Nanobody replacements against a Nif11 domain-containing protein from Treponema

The target is a Treponema Nif11 domain-containing protein, possibly one domain of it: MEIKDFINTIGYDGNSAIVDKARLSKNSNKNLDQLLEAGAFRAAAAYAVYTESEEDLQKVADEYNKISYSNYKKEQIKRLFGVSKVEVKKKLVW

The starting nanobody, numbered sequentially along the chain: EVQLLESGGGEVQPGGSLRLSCAASGFTIGNNEMSWYRQAPGKQREWVSTIHPGGNPAYAESVKGRFTISRDNAKNTLYLQMSSLRAEDTAVYYCATEVEIPRGGRPHWFFYWGQGTLVTVKP

In silico complex, binder last:
Amino acid sequence: MEIKDFINTIGYDGNSAIVDKARLSKNSNKNLDQLLEAGAFRAAAAYAVYTESEEDLQKVADEYNKISYSNYKKEQIKRLFGVSKVEVKKKLVW
Amino acid sequence: EVQLLESGGGEVQPGGSLRLSCAASGFTIGNNEMSWYRQAPGKQREWVSTIHPGGNPAYAESVKGRFTISRDNAKNTLYLQMSSLRAEDTAVYYCATEVEIPRGGRPHWFFYWGQGTLVTVKP
Repeated sequence: MEIKDFINTIGYDGNSAIVDKARLSKNSNKNLDQLLEAGAFRAAAAYAVYTESEEDLQKVADEYNKISYSNYKKEQIKRLFGVSKVEVKKKLVW
Repeated sequence: EVQLLESGGGEVQPGGSLRLSCAASGFTIGNNEMSWYRQAPGKQREWVSTIHPGGNPAYAESVKGRFTISRDNAKNTLYLQMSSLRAEDTAVYYCATEVEIPRGGRPHWFFYWGQGTLVTVKP
């Protein structure tokens, strides 16, 4: 699955990723810094999960905590935004 | 303050029906994408249904024809009508949304969940 599809995935139905069409048009060509600047925190968290970068995940946590006045640790970010790297056989764009 | 509060869960026999509610405050549900998710014990959360502003709803394949997502904008409440319930539908059901809240002069998208409501379909 390409990164642009993963960052715009709203959920999983068995082996299928459900990709939101409106989010694709909004976010598909943004890197992590651009997603954070746009305030798209769930997409930013998904970006960090896709790249498997602990540094990027910490960056998402830091920016989210600053804006939301919170103290989440990077280990909580996946659960907070409901993002996980799941093996899928197909995507469904909706 | 944005809040989502699910209710309507309970125990039901196979083939039964339940209607879940998600009372929203702090934002207008009619302007936002609204979703239902569920999580059975020991399993990952899975997507159930989403409704866009003015758009058609979408459903996970396992619930199509049995579940209906809807909203009442006057009551600011999201619904999930469940029928023909099966044992595999047993889970905690959550509603969820992203809400735009301006901070520091720029829009930011905050993700919110409710606390969930338990649905138990007896074997």

All structures and effects on binding described here come from computation, and none has been measured.

Round 1 tries T50M+I51L in CDR2, and the pair underperforms the starting design in silico. The binder's Thr50 rests against target Trp94, while Ile51 has no stable contact with the target. The variant cannot be placed reliably, so its new contacts are unknown, although the longer methionine might crowd Trp94. The starting design remains the template, meaning the best design so far, on which the next round builds.

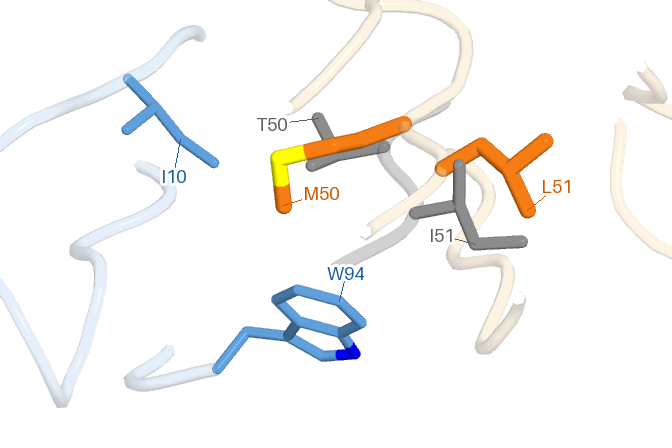
T50M+I51L near target Ile10 and Trp94, with old side chains in gray, new ones in orange and target residues in blue. Each close-up shows one of several predicted models, with close polar atoms joined by dashes; the text counts only contacts that most of the models share.

In round 2, P57L+E98V is predicted to be strongly deleterious. The template's Pro57 only grazes target Trp94, but Glu98 in CDR3 forms a salt bridge with target Arg23. Valine cannot supply that charge, which is a plausible cause. With two replacements and no dependable model of the complex, though, the blame cannot be assigned.

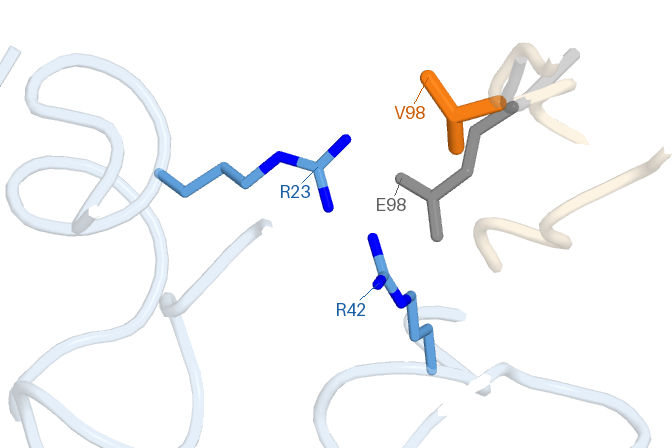
E98V beside target Arg23 and Arg42, with the variant laid onto the earlier design's pose.

Round 3 combines N56M+H108M+F111P and underperforms in silico. In the template, Asn56 hardly reaches target Trp94, His108 lies against target Gly39, Phe41 and Ile67, and Phe111 packs against target Arg42 and Phe81. The variant's binding mode is uncertain. Removing two rings from CDR3 while constraining its backbone with proline could well spoil the loop's fit.

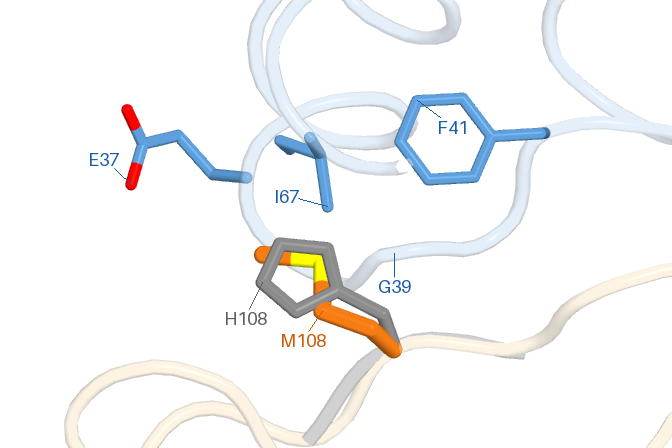
H108M with target Glu37, Gly39, Phe41 and Ile67.

Round 4 brings H52K+W109D, which outperforms the template by a wide margin in silico. The binder's His52 hydrogen-bonds to target Asp20 and touches target Trp94. Lys52 makes a salt bridge with Asp20 instead, keeps the packing and adds a hydrogen bond to the Trp94 backbone. In CDR3, Asp109 gives up the tryptophan's packing against target Gly39, but retains the main-chain hydrogen bond to it and gains a salt bridge with target Lys26. Both new side chains thus meet an opposite charge, which probably explains the gain, though their shares cannot be separated here. This variant becomes the template.

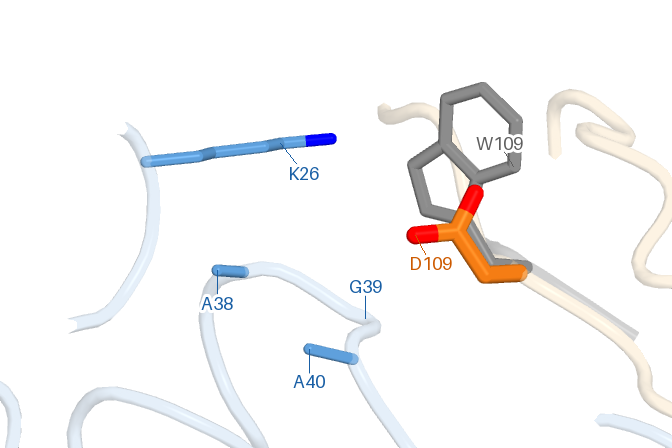
W109D with target Lys26, Ala38, Gly39 and Ala40.

For round 5, E33R+H108I+F111D, the prediction is strongly deleterious. The binder's Glu33 pairs with target Arg23 while sitting near the like-charged target Asp20, and arginine merely reverses which neighbour attracts and which repels. Binder Ile108 touches target Ala38 and Gly39 but lacks the histidine's contacts with Phe41 and Ile67. Binder Asp111 trades aromatic packing for a salt bridge to Arg23 and backbone hydrogen bonds. The whole nanobody shifts, gaining some framework contacts while its Arg106 and Asp109 lose their hydrogen bonds to the target backbone. The new polar contacts apparently cannot repay the disruption.

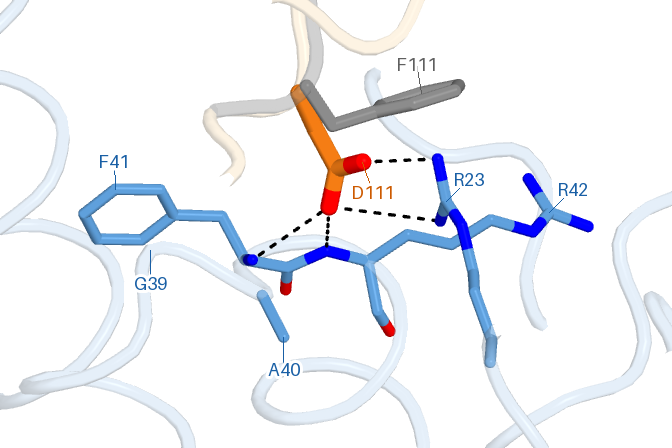
F111D with target Arg23, Gly39, Ala40, Phe41 and Arg42, the old binder laid onto the new pose.

Round 6, E98Q+D109W, underperforms badly in silico. The binder's Gln98 only brushes target Arg23 and Arg42, and the restored Trp109 lies against target Gly39 again but cannot pair with target Lys26. Both salt bridges are gone, and extra packing elsewhere does not seem to compensate. Glutamine is nearly the shape of glutamate, so the result hints that charge matters at position 98.

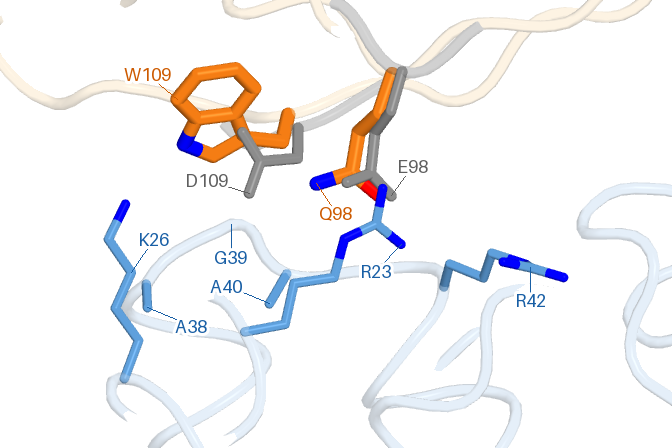
E98Q+D109W with target Arg23, Lys26, Gly39 and Arg42.

The replacements in round 7 are R103L+D109V, and they are predicted to be deleterious. Leucine at binder position 103 contacts target Ile67 as the arginine does. Valine at 109 keeps the main-chain bond to target Gly39 but drops the salt bridge with target Lys26. The binder's Phe110 also comes away from target Ile67 and Ser68, so the cost may include looser packing along the loop.

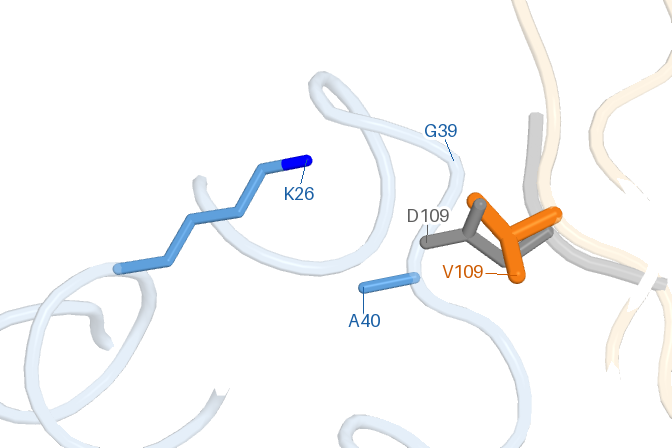
D109V with target Lys26, Gly39 and Ala40.

With R106H+P107T, round 8 underperforms the template heavily in silico. The binder's Arg106 lies along target Glu37 and hydrogen-bonds to its backbone, whereas histidine makes no lasting contact. Binder position 107 is marginal to the interface with either residue. A new salt bridge from binder Glu100 to target Lys26 does not rescue the variant. Lost reach at 106 is a likely cause, though removing proline may also change the loop's shape.

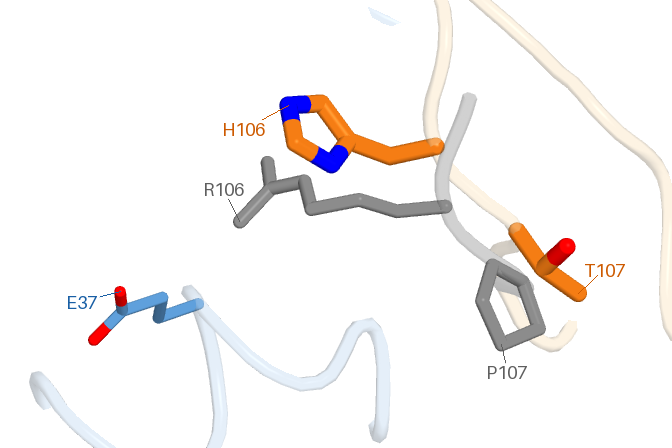
R106H+P107T beside target Glu37.

Round 9 tests H108V+D109N, which is predicted to be roughly neutral. The binder's Val108 still meets target Phe41 and Ile67, though no longer Gly39. Its Asn109 keeps the main-chain bond to Gly39 without the salt bridge to target Lys26, and its Arg106 gains a hydrogen bond to the backbone of target Leu36. The Lys26 bridge therefore looks dispensable in this combination, perhaps because a small polar residue still suits the site or because other changes offset the loss. The template is unchanged.

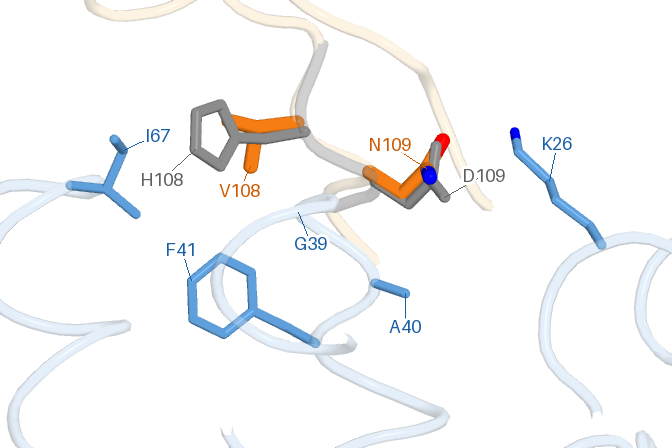
H108V+D109N with target Lys26, Gly39, Phe41 and Ile67.

In round 10, R106F+F111S is predicted to be highly deleterious. Phenylalanine at binder position 106 loses the arginine's hold on target Glu37. Serine at 111 still touches target Phe81 but no longer covers target Arg42. An aromatic ring offers a broad surface to an arginine side chain, which serine cannot match, so either replacement could be costly.

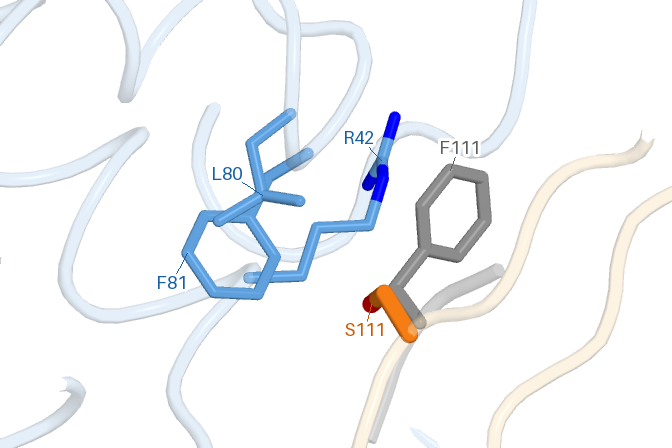
F111S with target Arg42, Leu80 and Phe81.

Round 11 makes E33P+K52S+R106K and falls far below the template in silico. The replaced binder residues contact target Arg23, Asp20 and Glu37, respectively, and no trustworthy placement emerges for the variant. Proline and serine cannot form the salt bridges of the binder's Glu33 and Lys52, which may be the trouble. The conservative change at 106 cannot be judged in this company.

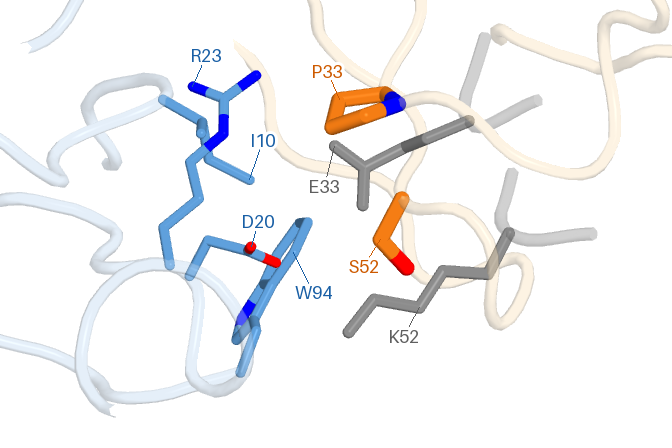
E33P+K52S with target Ile10, Asp20, Arg23 and Trp94.

E33S+P107G, in round 12, is predicted to be deleterious. Serine at binder position 33 removes the nearby repulsion from target Asp20, but also the salt bridge with target Arg23. The binder's Gly107 scarcely meets the target, like the proline before it, and its Phe110 loses contact with target Ile67. The missing charge pair, a floppier CDR3 or both could be responsible.

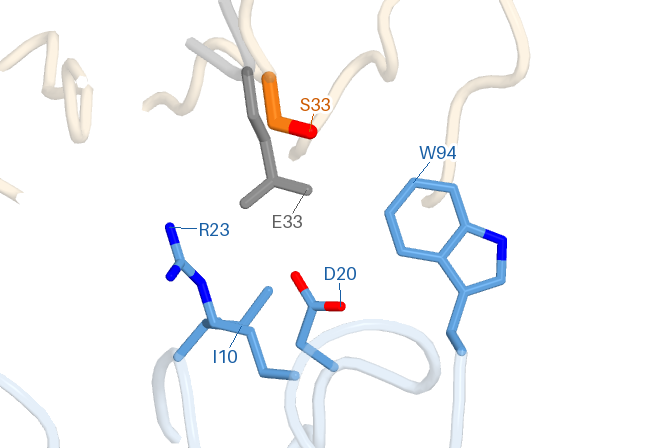
E33S with target Ile10, Asp20, Arg23 and Trp94.

Round 13 introduces N56S+H108Y and outperforms the template in silico. Binder position 56 stays at the fringe of target Trp94, and Tyr108 in CDR3 meets the same target residues as the histidine: Gly39, Phe41 and Ile67. The contacts alone do not explain the gain, although the larger ring may cover this mostly nonpolar patch better. Both replacements are carried into the new template.

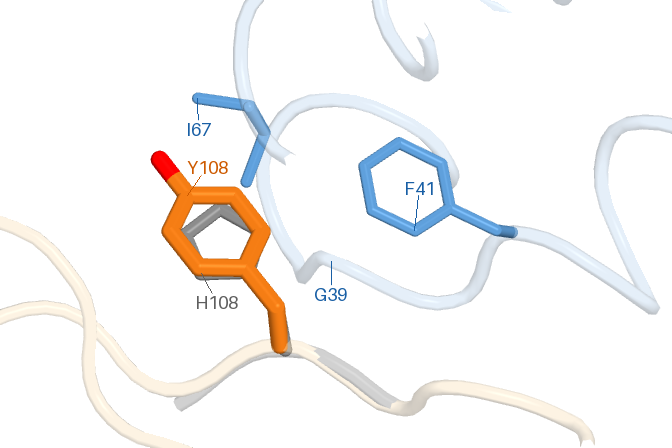
H108Y with target Gly39, Phe41 and Ile67.

Round 14 applies T50E+D109A+F111T, a set predicted to be strongly deleterious. The binder's Glu50 keeps the threonine's contact with target Trp94 but puts a negative charge near target Asp20. Its Ala109 cannot pair with target Lys26, and its Thr111 retains target Phe81 while losing Arg42. A salt bridge that the current template makes between Arg106 and target Glu37 also disappears. Several penalties probably add up.

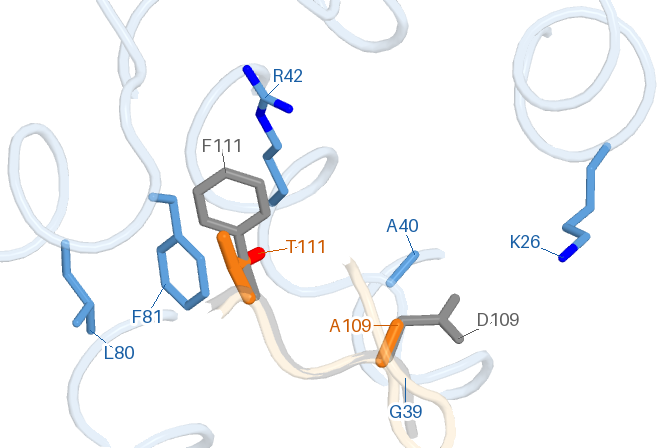
D109A+F111T with target Lys26, Gly39, Arg42 and Phe81.

In round 15, Y108I+F110L underperforms by a large margin in silico. Isoleucine at binder position 108 reaches the same target residues as tyrosine. Leucine at 110 keeps target Tyr64 but loses Ser68, and the salt bridge from binder Arg106 to target Glu37 is again absent. These changes look modest for so large a drop, so flat rings may fit here in a way that these branched side chains together do not.

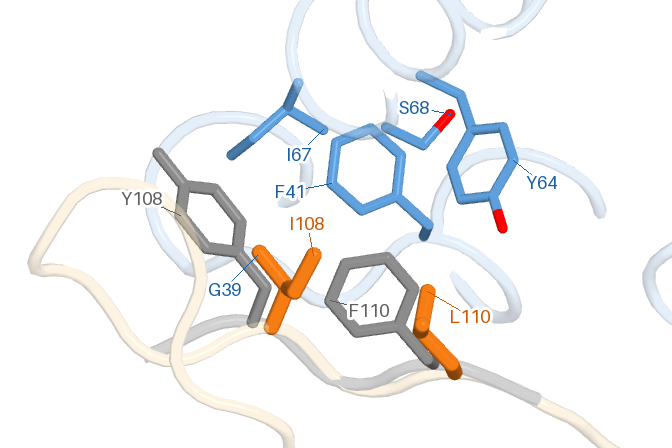
Y108I+F110L with target Gly39, Phe41, Tyr64, Ile67 and Ser68.

Round 16 tries P57D+Y108F+F110V, and the prediction is deleterious. Binder position 57 remains peripheral. The binder's Phe108 keeps the tyrosine's contacts and spreads onto target Tyr64 and Ser68, which Phe110 covers in the template, while Val110 hardly reaches Tyr64. Binder Arg103 moves from target Ile67 to Tyr69, and the salt bridge to target Lys26 is lost. One ring seems unable to do the work of two.

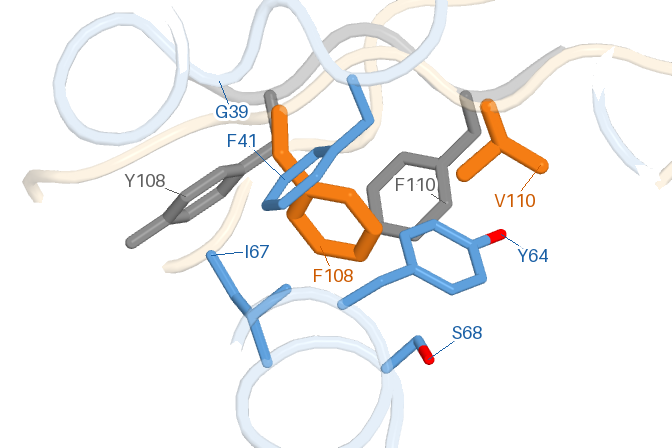
Y108F+F110V with target Gly39, Phe41, Tyr64, Ile67 and Ser68.

The round 17 variant, E33V+P107H+D109L, underperforms in silico. The binder's Val33 has no steady partner, its His107 stays at the edge like the proline, and its Leu109 keeps only the main-chain bond to target Gly39. Exchanging two acids for hydrophobic residues removes salt bridges to target Arg23 and Lys26, the likeliest source of the loss.

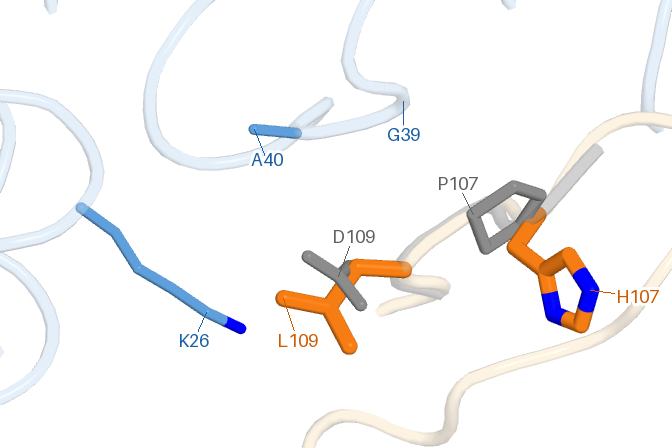
P107H+D109L with target Lys26, Gly39 and Ala40.

Round 18 combines A58R+R106K+F111Y and is predicted to be beneficial. The binder's Arg58 touches target Trp94, as the alanine does. Its Lys106 preserves the salt bridge and backbone hydrogen bond with target Glu37 and also packs against it, while its Tyr111 keeps a ring against target Arg42 and Phe81. In the framework, Trp113 moves from target Gly82 to Arg79, and binder Arg45 gains a hydrogen bond to the Gly82 backbone, though it also approaches the like-charged Arg42. No single replacement can be credited, and all three are kept.

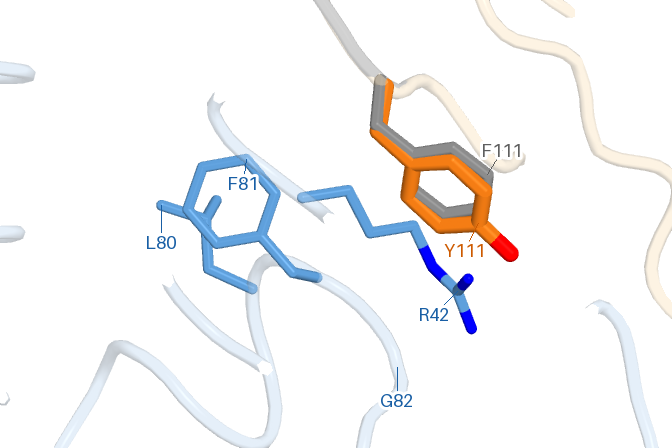
F111Y with target Arg42, Leu80, Phe81 and Gly82.

The best design overall is the round 18 variant, carrying H52K+N56S+A58R+R106K+H108Y+W109D+F111Y. It far outperforms the starting nanobody in silico, and its interface is modelled with confidence. Its sequence is: EVQLLESGGGEVQPGGSLRLSCAASGFTIGNNEMSWYRQAPGKQREWVSTIKPGGSPRYAESVKGRFTISRDNAKNTLYLQMSSLRAEDTAVYYCATEVEIPRGGKPYDFYYWGQGTLVTVKP

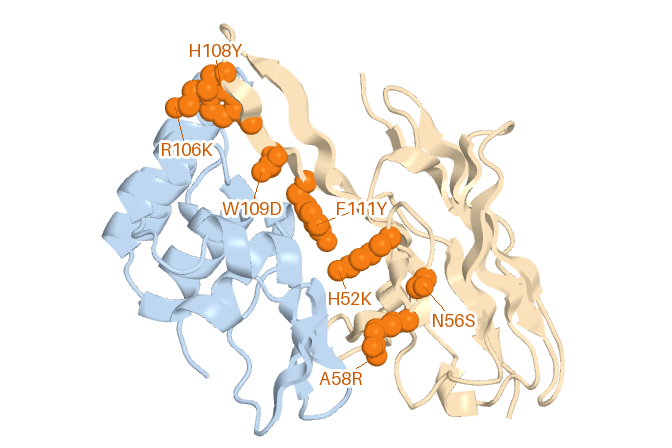
The whole final complex, with the target in pale blue, the binder in pale orange and side chains that differ from the start as orange spheres.

The predictions favor a binder that matches the target's charges site by site, although every replacement here comes in a group, so individual preferences are inferences. On the binder, that means Glu33 and Glu98 facing target Arg23, Lys52 facing target Asp20, and a long basic residue, lysine or arginine, at 106 to reach target Glu37. Position 109 appears to suit a small polar side chain: aspartate pairs with target Lys26, and asparagine is tolerated in one combination.

They also favor aromatic rings in CDR3: tyrosine at 108 over target Gly39, Phe41 and Ile67, phenylalanine at 110 against target Tyr64 and Ser68, and tyrosine or phenylalanine at 111 against target Arg42 and Phe81. The binder's Thr50, Lys52 and Arg58 gather around target Trp94. Framework Tyr37, Trp47, Ala60 and Glu61 meet the target's strands, and framework Trp113 holds target Arg79 and Leu80, but these framework positions are untested.

The predictions disfavor combinations that strip the acids facing target Arg23, add an acid near target Asp20, put a ring at binder position 106 or a hydrophobic residue at 109, or shrink the rings at 110 and 111. The variants they reward keep the existing binding mode while refining its charge pairs and aromatic packing.